A glutamate sits among the valines and phenylalanines of one loop in the target, a DUF4291 domain-containing protein. The starting nanobody met both its side chain and its backbone with CDR3, the third binding loop. All structures and effects on binding here were computed, with each mutant judged by how its predicted interface scored, and nothing was measured.

Target: MREVPNHPGTNPDGGRDSVDRRPADGAGMREVLASHTAATLTVYQAYSPAIAGPALRAGTFVEPFRVGRMTWVKPSFLWMMYRCGWATKPDQERVLAVEIGRDDLLWALARACLSSFEPGQHADPRSWRAALAAAPVRVQWDPDRDLYLRPTGRRAIQIGLGPEASRHYVSSWIRSIRDVTPLAREIHARVQADDLDGARALLPEEHPLALPSEIARRLGASPAGTR

Starting nanobody: EVQLVESGGGVVQPGGSLRLSCAASGFTLSTTRNYWYRQAAGIERELIASIYPSGRTIYVDSVKGRFTISRDNSENTMYLQMNSLRAEDTGLYYCASLLFRGLPSWYEPTLYWGQGTLVTVSS

Co-folded model of the target and the binder:
């Protein structure tokens, strides 16, 4: 695994990228899997009670939250659980399910740059670095996670919103915020008890979100229409 | 200076209607997201409706179909039309607007509040 700049911490799937059934690239399926409707989707974030409480009361992020830092959102619930340790990690004790407009996400992805240089996706490292510095949004594909938080053969998208995109997120994209910390704890308890059927029944349902061809090519996403 | 002033509260019978107003000054309502909240005695304020710069609206389930949020840009005023009122709608109603503050970059999203207007649904 390559380190990515401005990522909230090092991805622990490390230099031993998971070996999937497709040997040459090591890359898993790159689809945006999300809980979604025709008009909206859910993304996840985890914060301290000091940030989450005011946001839940206001229906959007408000101080002490700030838009000047990169804001990372994750459509994959289990990837969020991997990141926050089932809401046990400091400053990530509250898991928020944030409903946003589907067209708003597509606006962001149309302006995104991959957080890592990828030969074949980018012409050269210098032009990639210039594009990354100019982009208001960053995208990273990390190994998705199963109920034991082990990597799978699929990739989970992470979406980093720079200051401009974060203002839009807070003021225009967010439709609702729900506290799903109790759900995360209930699922975790079932996993610890080896009740995988019970845990799986509680998971949010996540399905492929179709991407326009230009956006899919920009992000190195797997070909559209195969599912 | 930023101000929000609610008006239009009062006493109404169950099944009745009221229209609340929120007059804004010091900023333009249509450039930001605006909200109606309510607070029953002993309970935290709860969001009930919101209107976006685009004019898109959202409502919580308990008021959906009964309440309508709207905005008149020429008067810099937003409204909450409340129909089919119930006793549980009794409370203090606040309007709020989301503004960014914190010089020089305006990174702090902050809700600005009115002082509230009381709605009593007598049973």
């Amino acid at each position: 695994m390559r380190e990515v700049p401005n990522h909230p911490g090092t991805n622990p799937d490390g230099g031993r990228d998971s070996v999937d059934r497709r040997p040459a690239d090591g890359a898993g399926m790159r689809e945006v899997l999300a809980s979604h409707t025709a008009a909206t989707l859910t993304v996840y974030q985890a914060y301290s009670p000091a940030i989450a409480g005011p946001a839940l009361r206001a229906g959007t992020f408000v101080e002490p939250f700030r838009v000047g830092r990169m804001t990372w959102v994750k459509p994959s619930f289990l990837w969020m659980m991997y990141r926050c340790g089932w809401a046990t990690k400091p400053d990530q004790e509250r898991v928020l399910a944030v409903e946003i407009g589907r067209d708003d996400l597509l606006w962001a992805l149309a302006r995104a740059c991959l957080s890592s240089f990828e030969p074949g996706q980018h012409a050269d490292p210098r032009s990639w670095r210039a594009a990354l510095a100019a982009a208001p949004v960053r995208v990273q594909w990390d190994p998705d996670r199963d109920l034991y938080l082990r990597p799978t053969g699929r990739r989970a998208i992470q979406i980093g919103l720079g200051p401009e995109a974060s203002r839009h997120y807070v003021s225009s994209w967010i439709r609702s915020i729900r506290d799903v910390t109790p759900l995360a704890r209930e699922i975790h308890a079932r996993v610890q008890a080896d009740d995988l059927d019970g845990a799986r029944a509680l998971l949010p349902e996540e399905h492929p979100l179709a991407l326009p061809s230009e956006i899919a090519r920009r992000l190195g996403a797997s070909p559209a229409g195969t599912r | 200076e930023v101000q929000l002033v609610e008006s239009g509260g009062g006493v109404v019978q169950p099944g009745g209607s009221l229209r609340l107003s929120c007059a804004a000054s010091g900023f333009t309502l249509s450039t930001t997201r605006n909200y109606w909240y309510r607070q029953a005695a002993g309970i935290e304020r709860e969001l009930i409706a919101s209107i976006y710069p685009s004019g898109r609206t959202i409502y919580v389930d308990s008021v959906k179909g009964r309440f309508t949020i709207s905005r008149d840009n020429s008067e810099n005023t937003m409204y909450l039309q409340m129909n089919s009122l119930r006793a549980e709608d009794t409370g203090l109603y606040y309007c709020a607007s989301l503004l960014f503050r914190g010089l020089p970059s305006w990174y702090e999203p902050t809700l600005y509040w009115g002082q509230g207007t009381l709605v009593t649904v007598s049973s």

Numbering runs sequentially along each chain, not by an antibody scheme. Each mutant was compared with the parent, the best design up to that point.

## Pro109 to Met

The binder's Pro109 nestled among the target's Phe61, Val62, Phe65 and Val170, with a main-chain hydrogen bond to that glutamate, Glu63. Methionine scored far below the parent, and the nanobody could no longer be placed reliably. Proline's compact ring probably both fitted this hydrophobic patch and shaped CDR3.

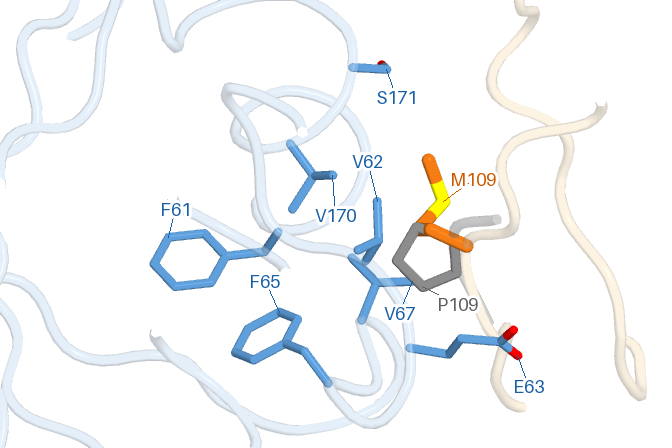
Pro109 to Met, with the old side chain gray, the new one orange, and target residues including Phe61, Val62 and Phe65 blue. Throughout, dashed lines are the polar contacts of just the one model drawn; the description keeps to bonds found in a majority of the models.

## Arg101 to Lys

Arg101 in CDR3 formed a salt bridge with the target's Glu63. Lysine ranked about level with the parent. It kept the bridge, suggesting that either positive side chain would serve.

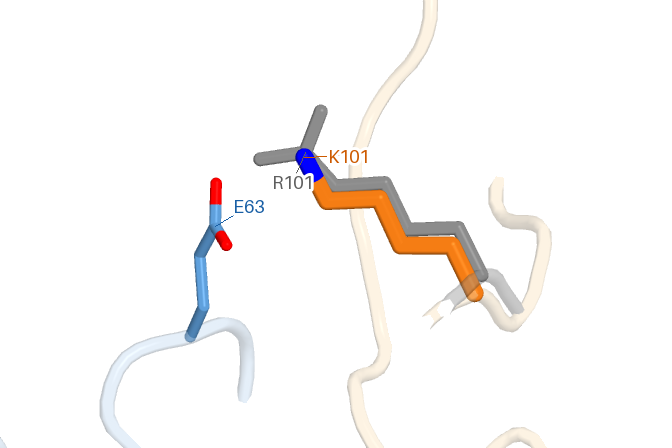
Arg101 to Lys beside the target's Glu63.

## Phe100 to Leu

The binder's Phe100 rested against the target's Val67, Arg167 and Ser171. With leucine, the design ranked worse. Of those partners only Arg167 remained, and the binder's Ser105 and Trp106 lost their backbone hydrogen bonds to it. New contacts nearby apparently could not replace the broad ring.

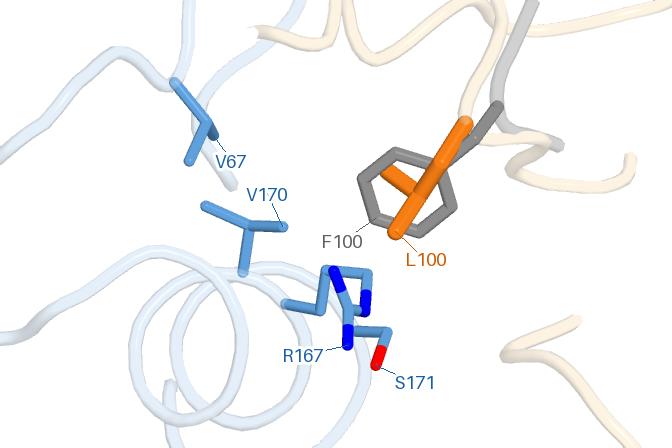
Phe100 to Leu with the target's Val67, Arg167 and Ser171.

## Arg33 to Glu, Tyr52 to Phe

Arg33 in CDR1 and Tyr52 in CDR2 both hydrogen-bonded to the backbone of the target's Ile174, and Tyr52 also touched Ser172. The double mutant scored much like the parent and was not kept.

It docked differently, however. Glu33 engaged the target's Tyr82 and Arg145, while Phe52 lay against Pro12, Asp13 and Pro151. The tie therefore said little about the original site.

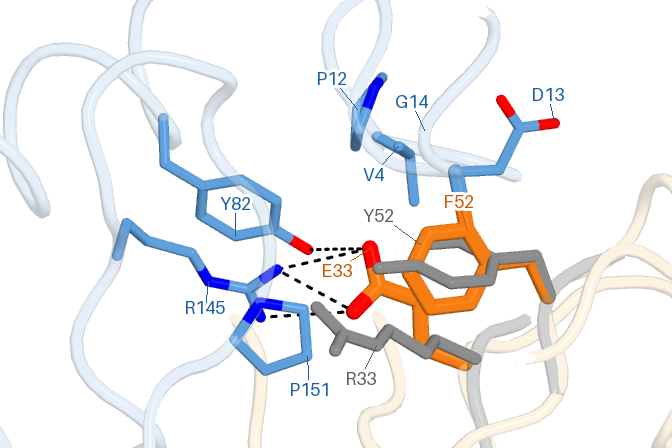
Arg33 to Glu and Tyr52 to Phe, with the old binder overlaid on the new pose near the target's Pro12, Tyr82 and Arg145.

## Arg33 to Gln, Leu98 to Thr

The binder's Arg33 bonded to the target's Ile174, while Leu98 in CDR3 contacted Thr60, Val170 and Ser171. This pair ranked far worse and gave no dependable docking. Either mutation could have been responsible.

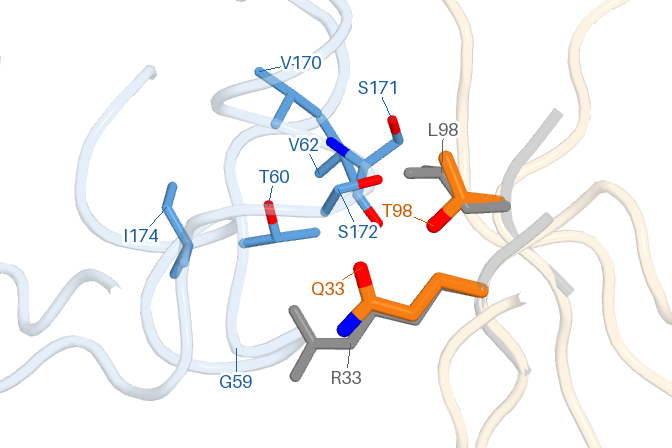
Arg33 to Gln and Leu98 to Thr, overlaid on the parent's pose near the target's Thr60, Val170 and Ile174.

## Arg101 to Gly

This mutation removed the binder side chain that paired with the target's Glu63. The mutant scored far below the parent, and glycine made no consistent contact. Since lysine had been tolerated, the positive charge likely mattered, though a floppier loop may also have hurt.

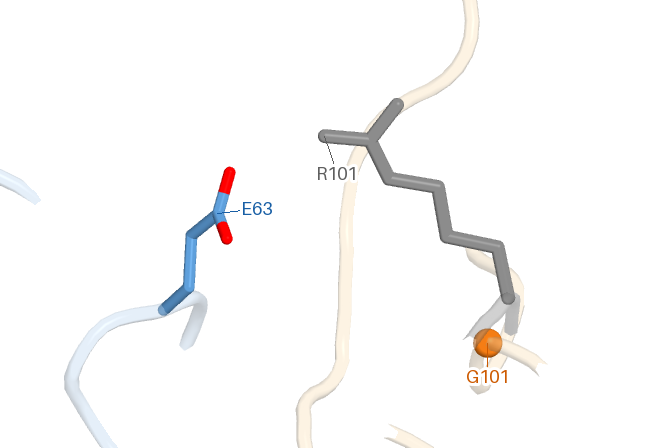
Arg101 to Gly beside the target's Glu63.

## Tyr35 to Phe, Leu111 to Phe

The binder's Tyr35 grazed the target's Ala58 and Thr60, and its Leu111 leaned on Ala58 and Val62. The ranking hardly moved, so the parent stayed. Phe35 remained peripheral, while Phe111 picked up Thr60 as the binder's Leu98 let go of it, perhaps an even trade.

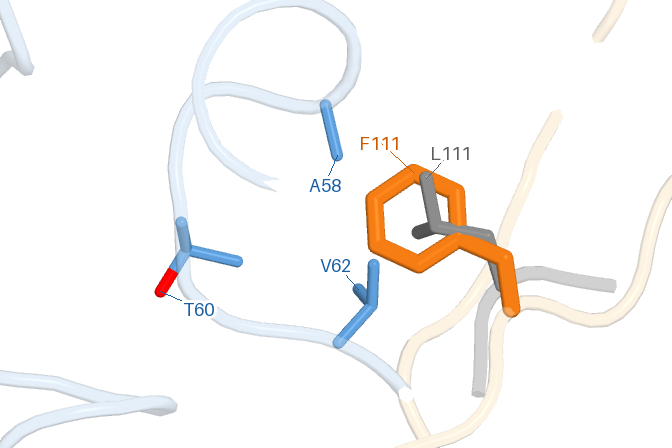
Leu111 to Phe with the target's Ala58, Thr60 and Val62.

## Tyr52 to Trp

The binder's Tyr52 touched the target's Ser172 and bonded to the Ile174 backbone. Tryptophan ranked far worse. It lay against Ile174 and Arg175 without that hydrogen bond, and the binder's Tyr37 and Leu98 also lost contacts. The larger ring may have pushed the nanobody out of position.

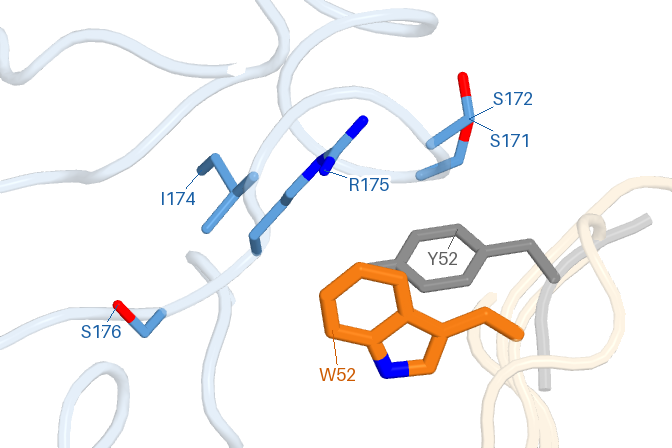
Tyr52 to Trp near the target's Ser172, Ile174 and Arg175.

## Leu98 to Asn

Leu98 of the binder covered the target's Thr60, Val170 and Ser171. Asparagine scored far below it, leaving the complex uncertain. The two are similar in size, so the likely cost was putting a polar amide against the hydrophobic Val170.

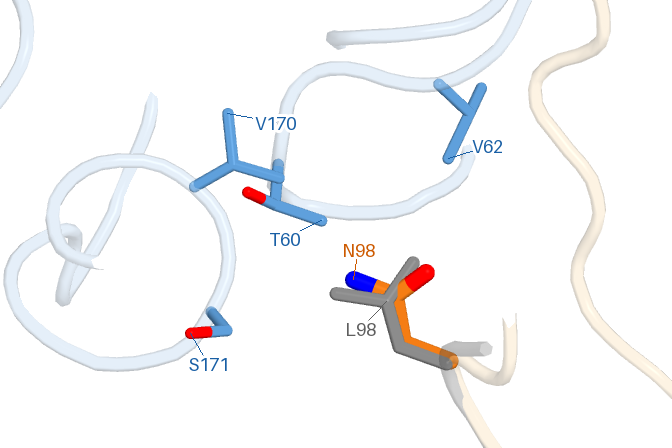
Leu98 to Asn, overlaid on the parent's pose near the target's Thr60, Val170 and Ser171.

## Arg33 to Asp, Phe100 to Leu

These mutations replaced the binder's arginine at the target's Ile174 and its ring against Val67, Arg167 and Ser171. The mutant ranked far worse, with no trustworthy placement. Leu100 alone had done less harm, suggesting that the short, negative Asp33 added to the damage.

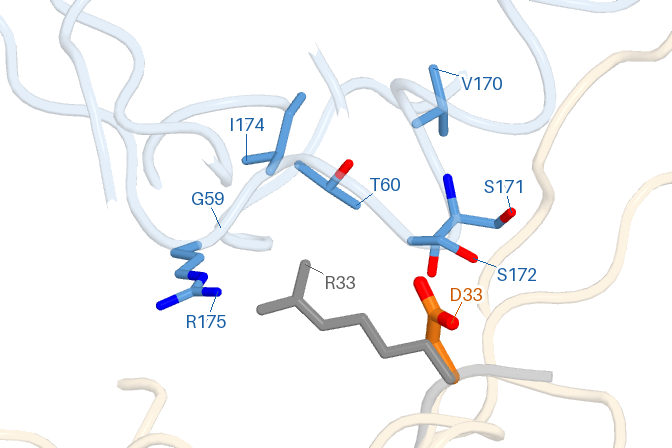
Arg33 to Asp, overlaid on the parent's pose near the target's Gly59, Thr60 and Ile174.

## Phe100 to Ile

The binder's Phe100 spanned the target's Val67, Arg167 and Ser171. Isoleucine scored far below the parent. It kept Val67 and Arg167 but missed Ser171, and the binder's Ser105 and Trp106 again lost their bonds to Arg167. A branched chain seemed a poor substitute for a flat ring, though the contacts did not explain why it fared worse than leucine.

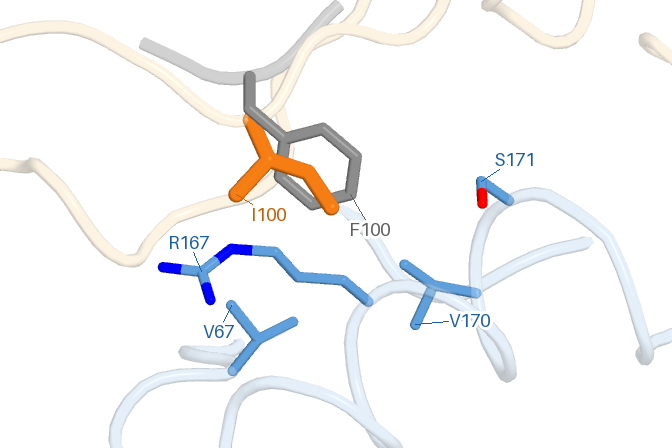
Phe100 to Ile with the target's Val67, Arg167 and Ser171.

## Arg33 to Gln

Here the binder's Arg33, partner to the target's Ile174 backbone, changed alone. The mutant ranked far worse and had no convincing pose, so this mutation was sufficient to cause a drop like the one seen alongside Thr98. The original pose probably relied on arginine's reach and hydrogen-bond donors, since Glu33 had held level only in a different arrangement.

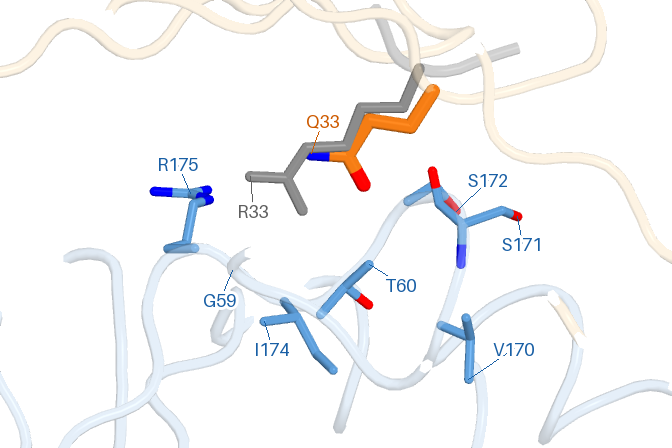
Arg33 to Gln near the target's Gly59, Ser171 and Ile174.

## Thr110 to Gly

Thr110 in CDR3 only brushed the target's Glu63. Glycine scored below the parent, making just a glancing contact with Val62. Contacts explained little here, but added flexibility beside the binder's Pro109 may have been costly.

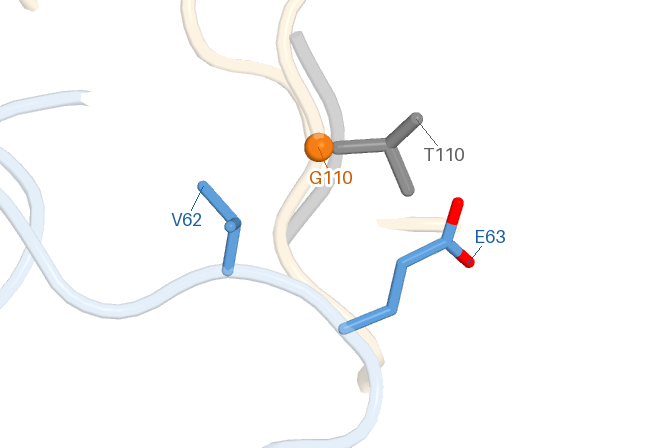
Thr110 to Gly beside the target's Val62 and Glu63.

## Glu108 to Leu

The binder's Glu108 formed a salt bridge with the target's Arg66 while sitting near the negative Glu63. Leucine ranked better, and this mutant became the parent.

Leu108 settled against Glu63 and Pro64. Relief from charge repulsion, together with this packing, apparently outweighed the lost bridge. The binder's Ser105 and Trp106 also gave up their backbone bonds to Arg167, so those bonds looked dispensable.

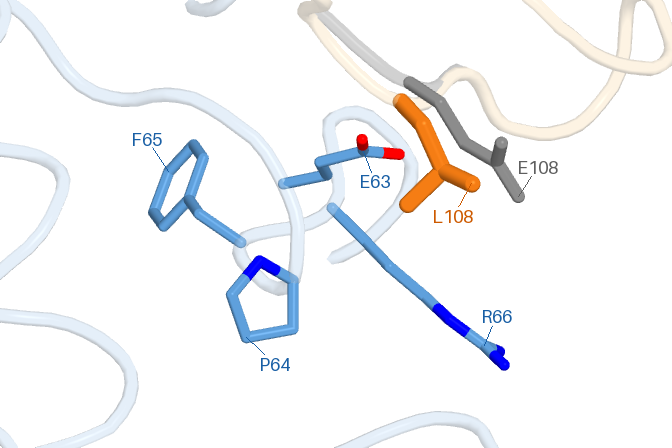
Glu108 to Leu with the target's Glu63, Pro64 and Arg66.

## Tyr52 to Leu

In the new parent, Tyr52 still contacted the target's Ser172 and bonded to Ile174. Leucine scored above it and was carried forward.

Leu52 itself scarcely reached the target, but the binder's Arg33 gained contact with Thr60 and Ser171, and its Tyr35 bonded to the Ala58 backbone. A smaller residue may have let its neighbors seat better, consistent with tryptophan's poor showing.

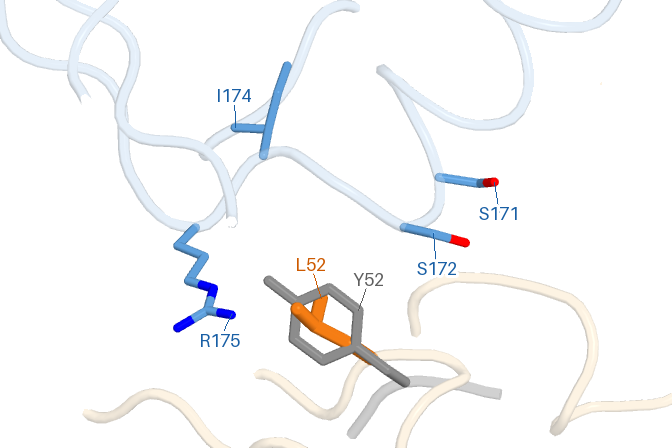
Tyr52 to Leu near the target's Ser171, Ser172 and Ile174.

## Phe100 to Gln

The binder's Phe100 now touched the target's Val170 as well as Val67, Arg167 and Ser171. The glutamine mutant ranked worse. Gln100 lay against Arg167 and bonded to its backbone but lost the other partners, and the binder's Arg101 lost its bridge to Glu63. Hydrogen bonding seemingly could not repay the ring's hydrophobic coverage.

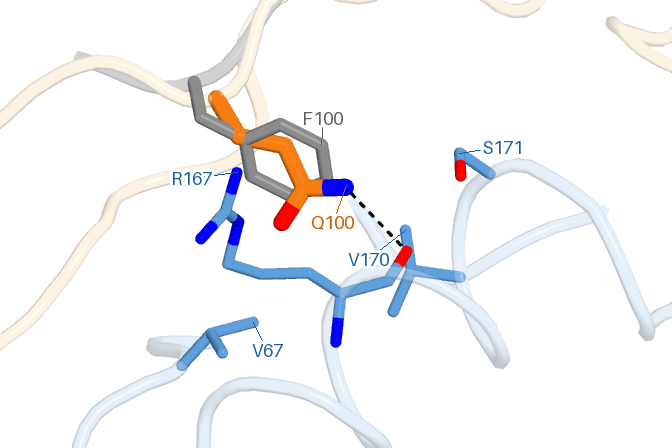
Phe100 to Gln with the target's Val67, Arg167 and Val170.

## Arg56 to Ile, Trp106 to Tyr

Arg56 in CDR2 lay against the target's Arg175, positive beside positive, and Trp106 in CDR3 rested on the target's Arg66. The double mutant scored above the parent and was kept. Ile56 and Tyr106 retained those respective partners. Removing the repulsion was a plausible cause, but neither mutation was tested alone.

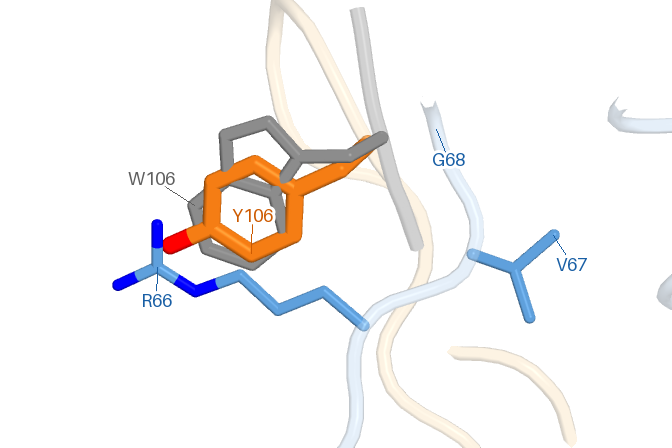
Trp106 to Tyr near the target's Arg66, Val67 and Gly68.

## What the target wanted

The best design combined Tyr52 to Leu, Arg56 to Ile, Trp106 to Tyr and Glu108 to Leu. It ranked far better than the start, with a confidently predicted interface.

Final nanobody: EVQLVESGGGVVQPGGSLRLSCAASGFTLSTTRNYWYRQAAGIERELIASILPSGITIYVDSVKGRFTISRDNSENTMYLQMNSLRAEDTGLYYCASLLFRGLPSYYLPTLYWGQGTLVTVSS

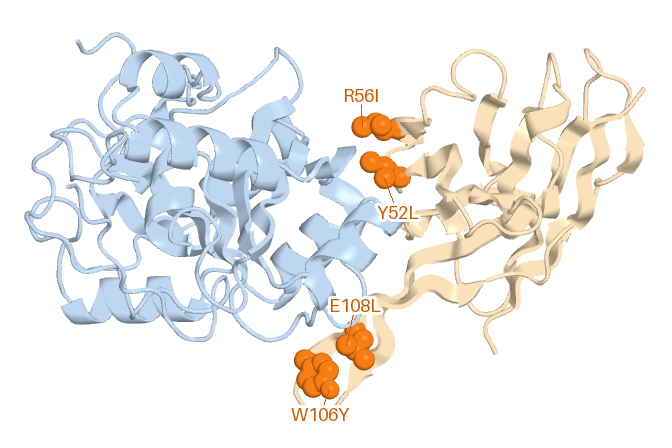
The final complex, with the target pale blue, the binder pale orange and the mutated side chains as orange spheres.

The predictions favored a hydrophobic center in the binder's CDR3: proline at 109 against the target's Phe61, Val62 and Phe65, an aromatic ring at 100 across Val67 and Arg167, and a nonpolar leucine at 98 on Val170. Around it, they favored a positive residue at binder position 101 for the target's Glu63, and arginine at 33 to reach the backbone of Gly59 and Ile174.

Elsewhere on the binder, they preferred a modest aliphatic side chain at 52, and nonpolar residues where like charges had met: at 108 near Glu63 and, less certainly, at 56 near Arg175. They argued against extra bulk at 52, polar amides at 98 or 100, and glycine at 101 or 110.